# Mutating a minibinder against a bacterial plasmid stabilization protein

A phenylalanine projects from a helix of the target, a bacterial plasmid stabilization system protein, into a cluster of methionines and phenylalanines on a 91-residue minibinder. All structures and outcomes described here are computed, and none has been measured in an experiment.

Target sequence: MHNIFYTPQAQKDLADIRDFIEKNDPEIAIKVIETIFFYINNLSLFPHIGKQSNSQLWCREIIEPTFRYRIIYEYDGTHVRVVAIFKYKNM

Starting binder: DLEKEAKKVIRRLKKMSSKDQDRFLKGMFKLPKKNPKAAKAMKKFFKGFGGLFFFNPDSYSGEEYDASSPSSSPEYRKAQAELILLAAEEQ

A model of the two together, with the target as the first chain:
Amino acid sequence: MHNIFYTPQAQKDLADIRDFIEKNDPEIAIKVIETIFFYINNLSLFPHIGKQSNSQLWCREIIEPTFRYRIIYEYDGTHVRVVAIFKYKNM
Amino acid sequence: DLEKEAKKVIRRLKKMSSKDQDRFLKGMFKLPKKNPKAAKAMKKFFKGFGGLFFFNPDSYSGEEYDASSPSSSPEYRKAQAELILLAAEEQ
């Protein structure tokens, strides 16, 4: 199994997602975060499941199918590093 | 035991295409809706993280977060193994 690291940006992204949603619906915020974690943690088994990113060197991308959050990660053959998490392209 | 049997399934899954691995994970994530054993295992899977706690803005450190300890706990590994075996049986 591969160890999983979260960059400071990915940690901030998760906190921002949780905080934004829980203002209106704390139960939905929990489900969103749990869905994202489920797919991230299964990258430890299948680190190549994400397609290679066109925009970031060494990055791969998965989209969790329930809320459609994009999860950007690096895989160096040993570690999975989650770099960013977002639902829409930042402007 | 559960972990040894799950490792056999994981070896088969790792030989699959990324598309088939993604299909398996999506099925595994949806399984709790119809399978009470899978629902219990999924709760245990998430219990090990305390997820939202680690990404509280008041506790944000600005450093990489190493998820190795939560993802290597016996409870997490057993829950993941059980989910994999249940999902493989449903196919």
């Amino acid at each position: 199994m591969h160890n999983i690291f979260y960059t400071p940006q990915a940690q901030k992204d998760l906190a921002d997602i949780r905080d934004f949603i829980e203002k209106n619906d704390p139960e939905i915020a929990i489900k969103v975060i749990e869905t994202i974690f489920f797919y991230i943690n299964n990258l430890s088994l299948f680190p190549h499941i994400g397609k290679q990113s066109n925009s970031q060197l060494w990055c791969r991308e998965i989209i969790e199918p329930t809320f459609r959050y994009r999860i950007i990660y690096e895989y160096d053959g040993t570690h999975v590093r989650v770099v960013a998490i977002f639902k829409y392209k930042n402007m | 035991d559960l972990e040894k049997e799950a490792k056999k399934v994981i070896r088969r899954l790792k030989k699959m295409s990324s598309k088939d691995q993604d299909r398996f994970l999506k099925g595994m994530f949806k399984l709790p809706k119809k399978n009470p054993k899978a629902a219990k295992a999924m709760k245990k899977f998430f219990k090990g993280f305390g997820g939202l706690f680690f990404f509280n803005p008041d506790s944000y450190s600005g450093e990489e977060y190493d998820a190795s300890s939560p993802s290597s706990s016996p409870e997490y590994r057993k829950a993941q193994a059980e989910l994999i075996l249940l999902a493989a049986e449903e196919q």

That phenylalanine is target F38, which lies against binder helices 2 and 3. Binder helices 1 and 2 meet target F46, while a long binder loop passes target L14 and Q11 and pairs with the strand carrying target I4 and Y6. Each step mutates the parent sequence, the best binder so far. Residues belong to the binder unless marked as the target's.

## 1. M28L and A67W

M28L with A67W is predicted to bind worse than the parent sequence. In helix 2, L28 still touches target F38. In the loop, W67 keeps the backbone hydrogen bond to target I4, but its packing shifts from target I4 and Y6 to Y6 and F37. Tryptophan may be too bulky beside the strand, though either mutation could be responsible.

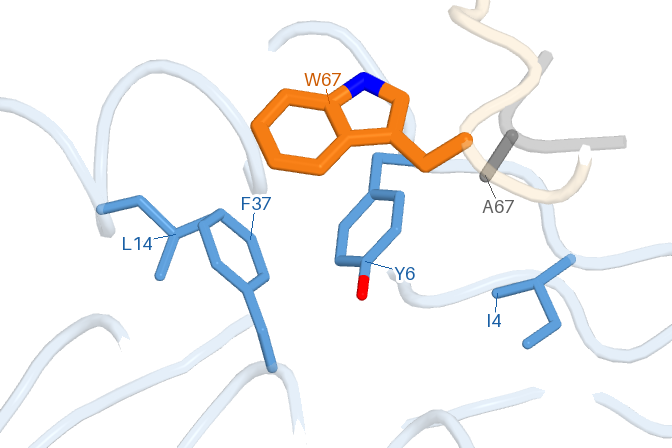
A67W beside target I4, Y6, L14 and F37, with the old side chain gray, the new one orange and target residues blue. Dashes in these pictures mark polar contacts in a single prediction; the discussion ignores those that don't recur across predictions.

## 2. L13V and F45R

L13V with F45R scores below the parent sequence. V13, in helix 1, retains target F46. R45, in helix 3, stays on target F38 and adds a hydrogen bond to target N42, but binder F46 loses target F38. A flexible, charged side chain plausibly suits this aromatic cluster less well than a ring.

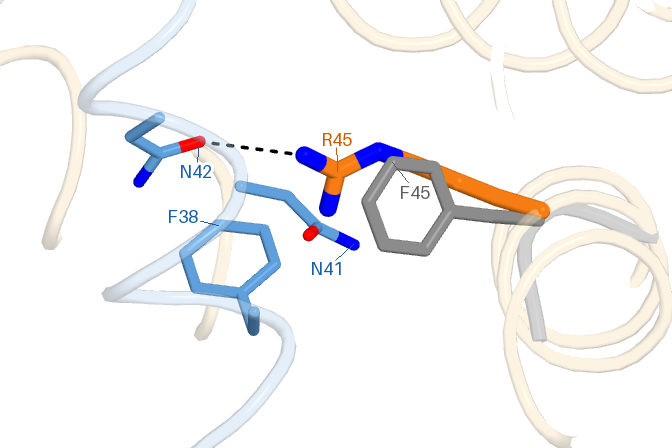
F45R with target F38, N41 and N42.

## 3. Y60N and Q80I

Pairing Y60N with Q80I is computed to be unfavorable. Loop residue Y60 rests on target P8 and Q11, whereas the smaller asparagine finds no lasting partner. Position 80, in helix 5, only grazes the target in either form, so the missing ring is the likelier cause.

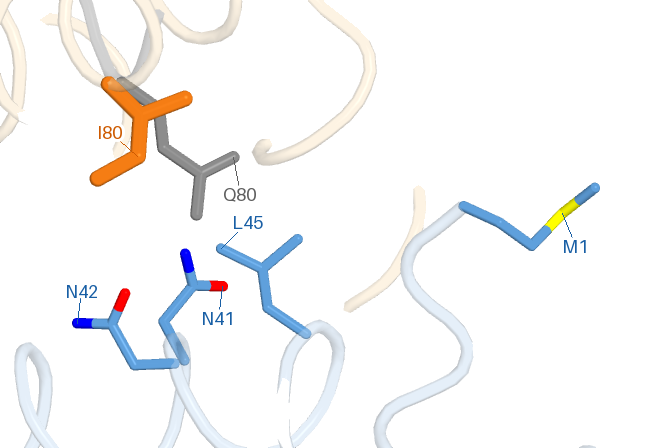
Q80I near target M1, N41, N42 and L45.

## 4. F46L and G51S

F46L and G51S are predicted to be tolerated, without gain, so the parent sequence stands. In helix 3, leucine meets target E34 and F38 as phenylalanine does, suggesting that an aliphatic side chain suffices. Loop position 51 gives up only a faint contact with target F37.

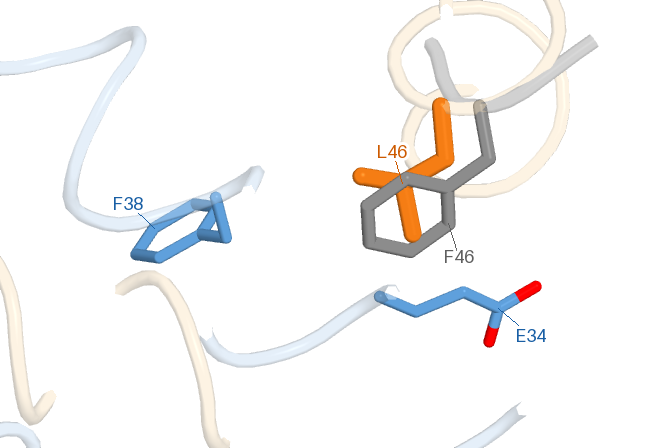
F46L with target E34 and F38.

## 5. I10V and F46L

I10V with F46L scores about level with the parent sequence and is not kept. The shorter V10 still reaches target L45 from helix 1, and L46 again preserves its contacts. In the loop, F53 gains target L14 and F37 while F55 loses its backbone hydrogen bond to target R18.

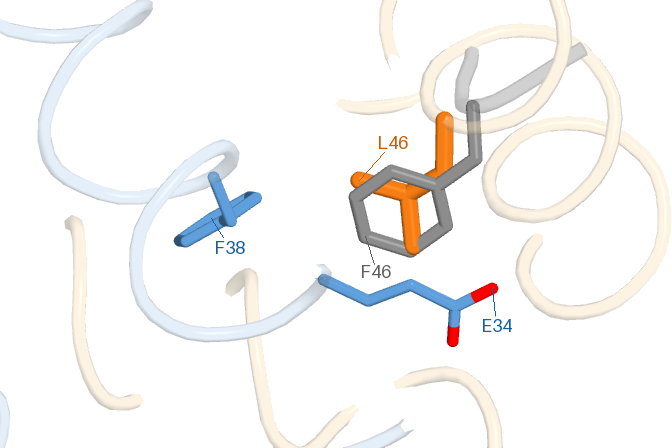
Target E34 and F38 beside F46L.

## 6. Q21I and Y76Q

Q21I and Y76Q are computed to be neutral together and are not adopted. In helix 2, isoleucine lies against target F46 and I49 just as glutamine does, so the amide appears dispensable. Position 76, in helix 5, loses only a marginal contact with target N41.

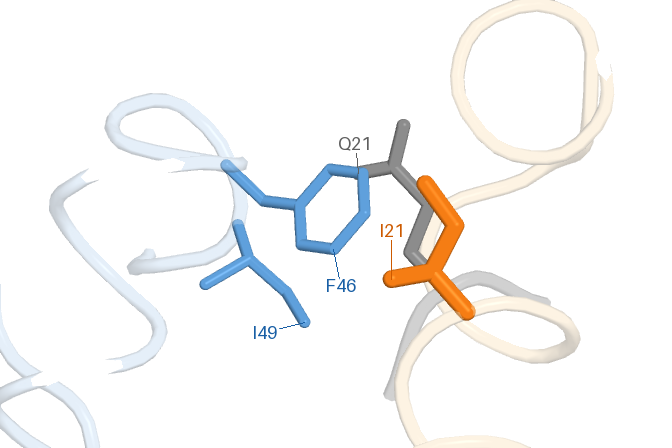
Q21I with target F46 and I49.

## 7. K26F and E64R

K26F with E64R is predicted to be damaging. F26, in helix 2, keeps target P65, but reversing the charge at loop position 64 removes the salt bridge to target R81. The flanking backbone hydrogen bonds, from E63 to target Q11 and Y65 to target Y6, also disappear. Repulsion between the arginines may loosen this stretch.

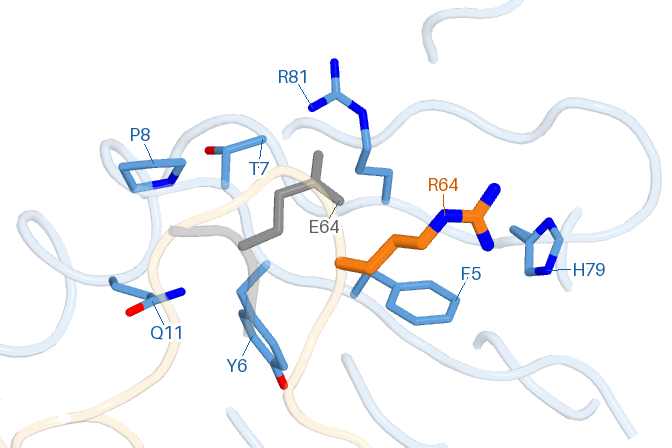
E64R among target residues including F5, Y6, Q11 and R81.

## 8. K26M and G62Y

K26M with G62Y scores far below the parent sequence. Beforehand, K26 contacts target P65 and loop residue G62 brushes target P8; afterwards, the binder cannot be placed reliably. Glycine may allow a bend that tyrosine resists, but there are no new contacts to test this against.

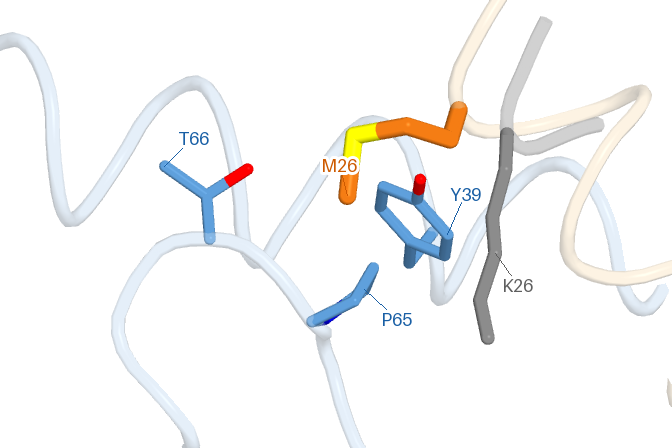
K26M with target Y39, P65 and T66.

## 9. F29H and N56I

F29H with N56I is predicted to be advantageous and becomes the parent sequence. In helix 2, H29 keeps a ring against target T35, F38 and Y39. In the loop, N56 only skims target R18, whereas I56 settles against target L14, A15 and R18. This added nonpolar packing is the likelier explanation, although neither mutation is tested alone.

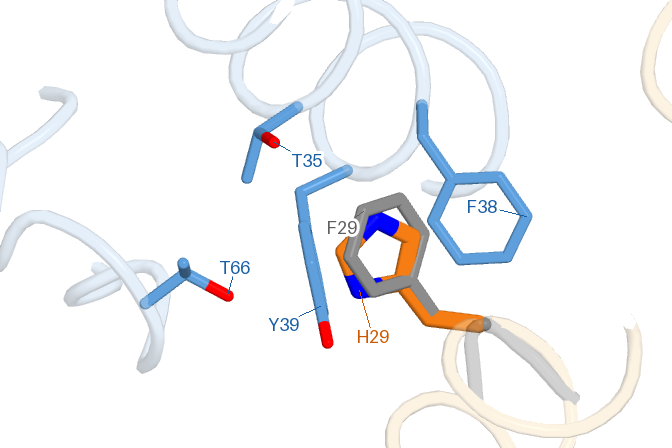
F29H with target T35, F38, Y39 and T66.

## 10. M28S and F49Q

M28S with F49Q is computed to be strongly unfavorable, and no dependable complex emerges. In the parent sequence, M28 covers target F38, and F49 of helix 3 now lies on target F37. Making both polar probably deprives these adjacent rings of hydrophobic cover.

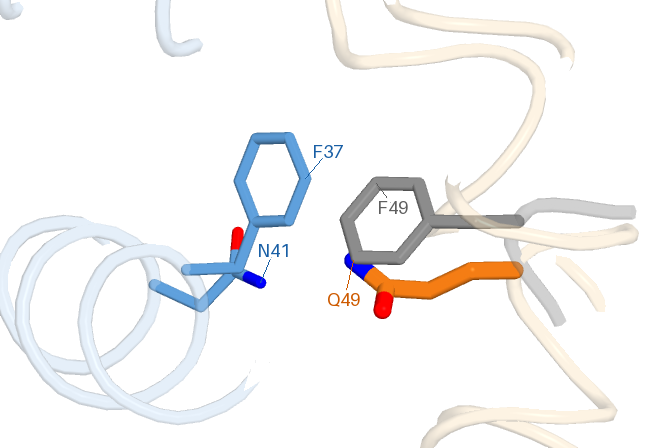
F49Q with target F37 and N41.

## 11. L52D and I56T

With L52D and I56T, the design is predicted to bind far worse, and its placement becomes uncertain. Beforehand, loop residue L52 touches target I33 and F37, and I56 spans target L14, A15 and R18. Burying aspartate would be costly, and threonine offers less nonpolar surface, so both may contribute.

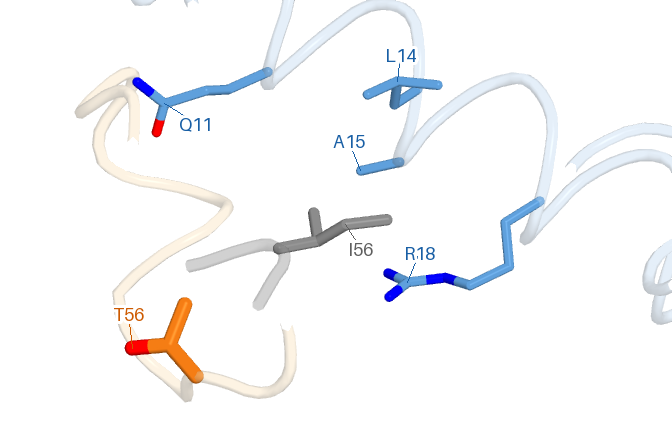
I56T, with the variant overlaid on the earlier design's pose, beside target Q11, L14, A15 and R18.

## 12. L13Q and S59R

L13Q and S59R are predicted to be tolerated but are not carried forward. Q13 still contacts target F46, which I10 and F24 now also reach, perhaps compensating for the leucine. Loop residue S59 scarcely meets target Q11, and arginine finds no stable partner.

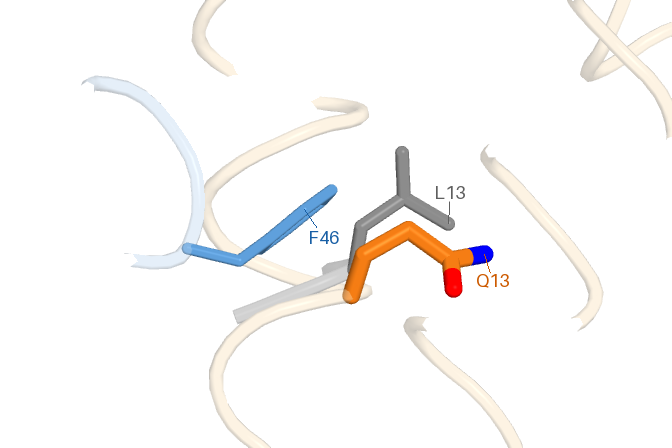
L13Q beside target F46.

## 13. S18L and E63T

S18L with E63T scores about the same as the parent sequence, which is retained. In helix 2, position 18 trades a hydrogen bond to the backbone of target H48 and contact with target I49 for packing against target H48. Loop position 63 keeps its hydrogen bond to target Q11, presumably because a backbone interaction does not require glutamate.

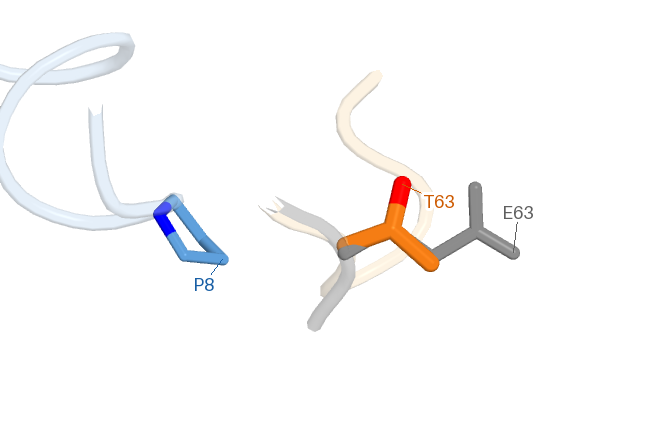
E63T near target P8.

## 14. K14M and Y65W

K14M and Y65W together are predicted to be damaging. In helix 1, position 14 leaves target F46 and only grazes target L45. Loop residue W65 keeps the backbone pairing with target Y6 and the packing on target Y6 and Q11. The contacts offer no clear explanation, since step 13 loses the same K14 contact without penalty.

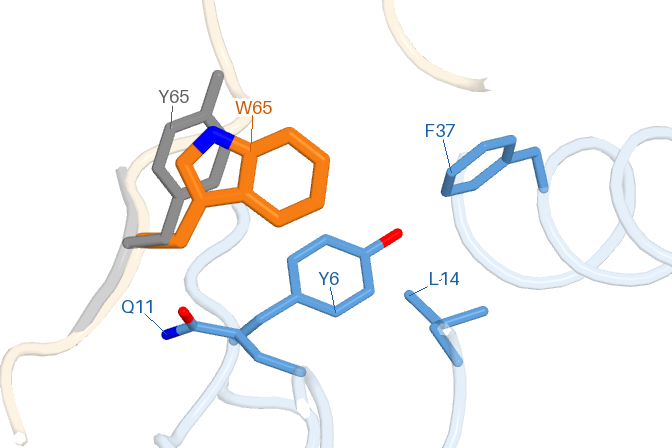
Y65W with target Y6, Q11, L14 and F37.

## 15. L13V and L52I

L13V with L52I is computed to be neutral and is set aside. V13 holds target F46, while I52 keeps target F37 but releases target I33. Both remain hydrophobic, which may be enough. Tolerance of valine here also points toward F45R as the problem in step 2.

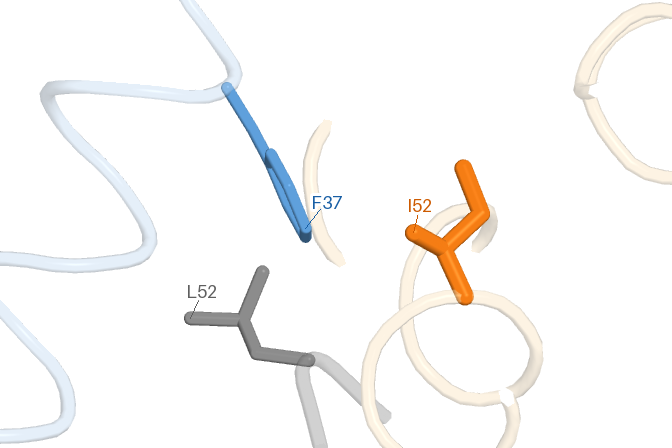
L52I near target F37, with the old binder overlaid on the new pose.

## 16. L52M and F55L

L52M with F55L scores on a par with the parent sequence and does not replace it. Position 52 loses steady contact with target I33 and F37, and position 55 with target Y6 and L14. These contacts seem dispensable, so step 11 more likely reflects the introduced charge, I56T or both.

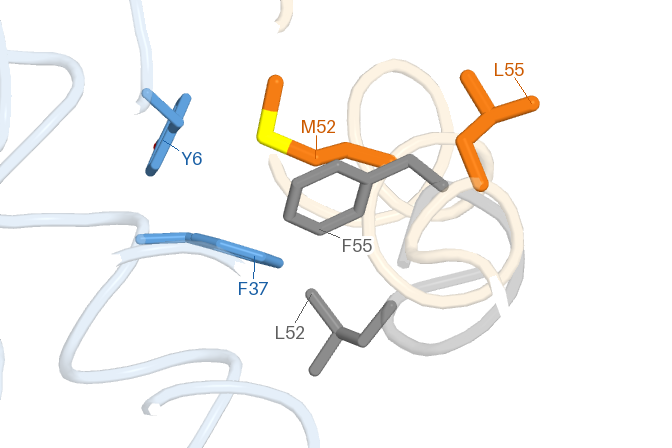
L52M and F55L near target Y6 and F37, with the old binder overlaid on the new pose.

## 17. F45Y and S72N

F45Y with S72N is predicted to bind better and becomes the parent sequence. Y45 keeps an aromatic ring on target F38, unlike the arginine of step 2. Position 72, in helix 4, has no persistent target contact before or after, though nearby S68 regains a hydrogen bond to target N3. The contacts do not settle which mutation helps.

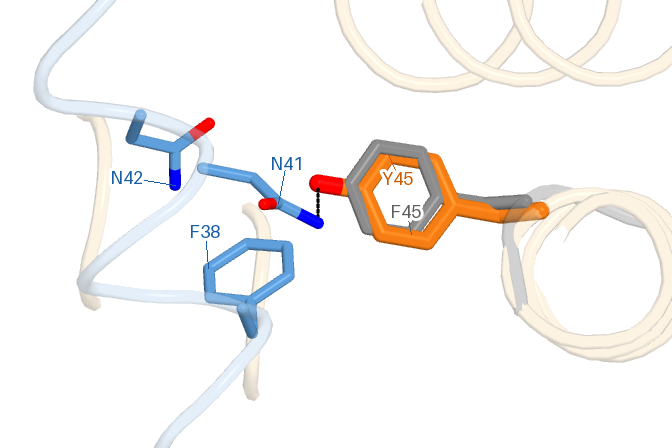
F45Y with target F38, N41 and N42.

## 18. L25T and G62D

L25T with G62D is predicted to be severely damaging. In helix 2, L25 touches target N42 and F46, whereas T25 touches target Y39 and N42. D62, like glycine, only brushes target P8. Threonine may be too small or polar, but position 25 loses target F46 harmlessly in steps 13 and 16. Both replacements of G62 accompany large setbacks, which hints at a backbone requirement.

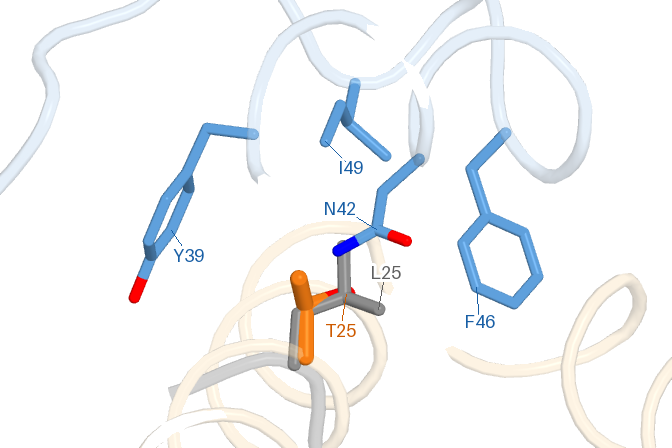
L25T with target Y39, N42, F46 and I49.

## The resulting design and the target's preferences

The best design comes from step 17. It carries F29H, F45Y, N56I and S72N, scores far above the starting binder and has a confidently predicted interface.

Final binder: DLEKEAKKVIRRLKKMSSKDQDRFLKGMHKLPKKNPKAAKAMKKYFKGFGGLFFFIPDSYSGEEYDASSPSNSPEYRKAQAELILLAAEEQ

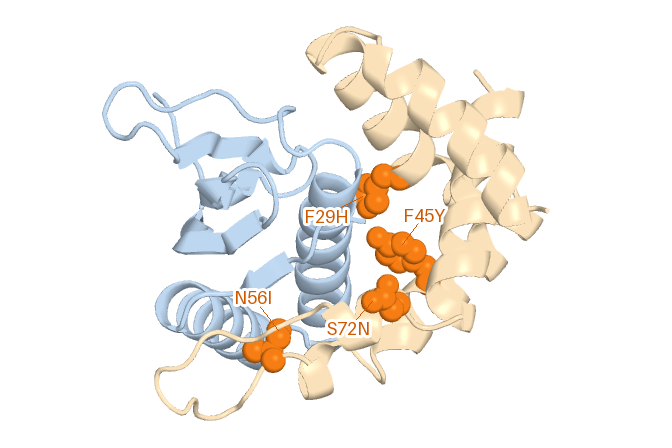
The whole final complex, with the target pale blue, the binder pale orange and side chains that differ from the start as orange spheres.

Because the mutations come in pairs, preferences at single positions remain inferences. The predictions favor a largely hydrophobic enclosure for target F38, with rings at binder positions 29 and 45, methionines at 28 and 42, and phenylalanine or leucine at 46. They also favor keeping L25 against target N42 and F46, whereas positions 10, 13, 18 and 21 accept the substitutions tried.

In the binder loop, the predictions favor a nonpolar I56 against target L14, A15 and R18, glycine at 62, and an acidic residue at 64 facing target R81. Y65 and a small A67 supply the backbone pairing with the target strand. The changes to avoid are those found in designs predicted to bind worse: positive charge at 45 or 64, aspartate at 52, smaller polar residues at 25, 28, 49, 56 or 60, tryptophan at 65 or 67, and replacement of G62.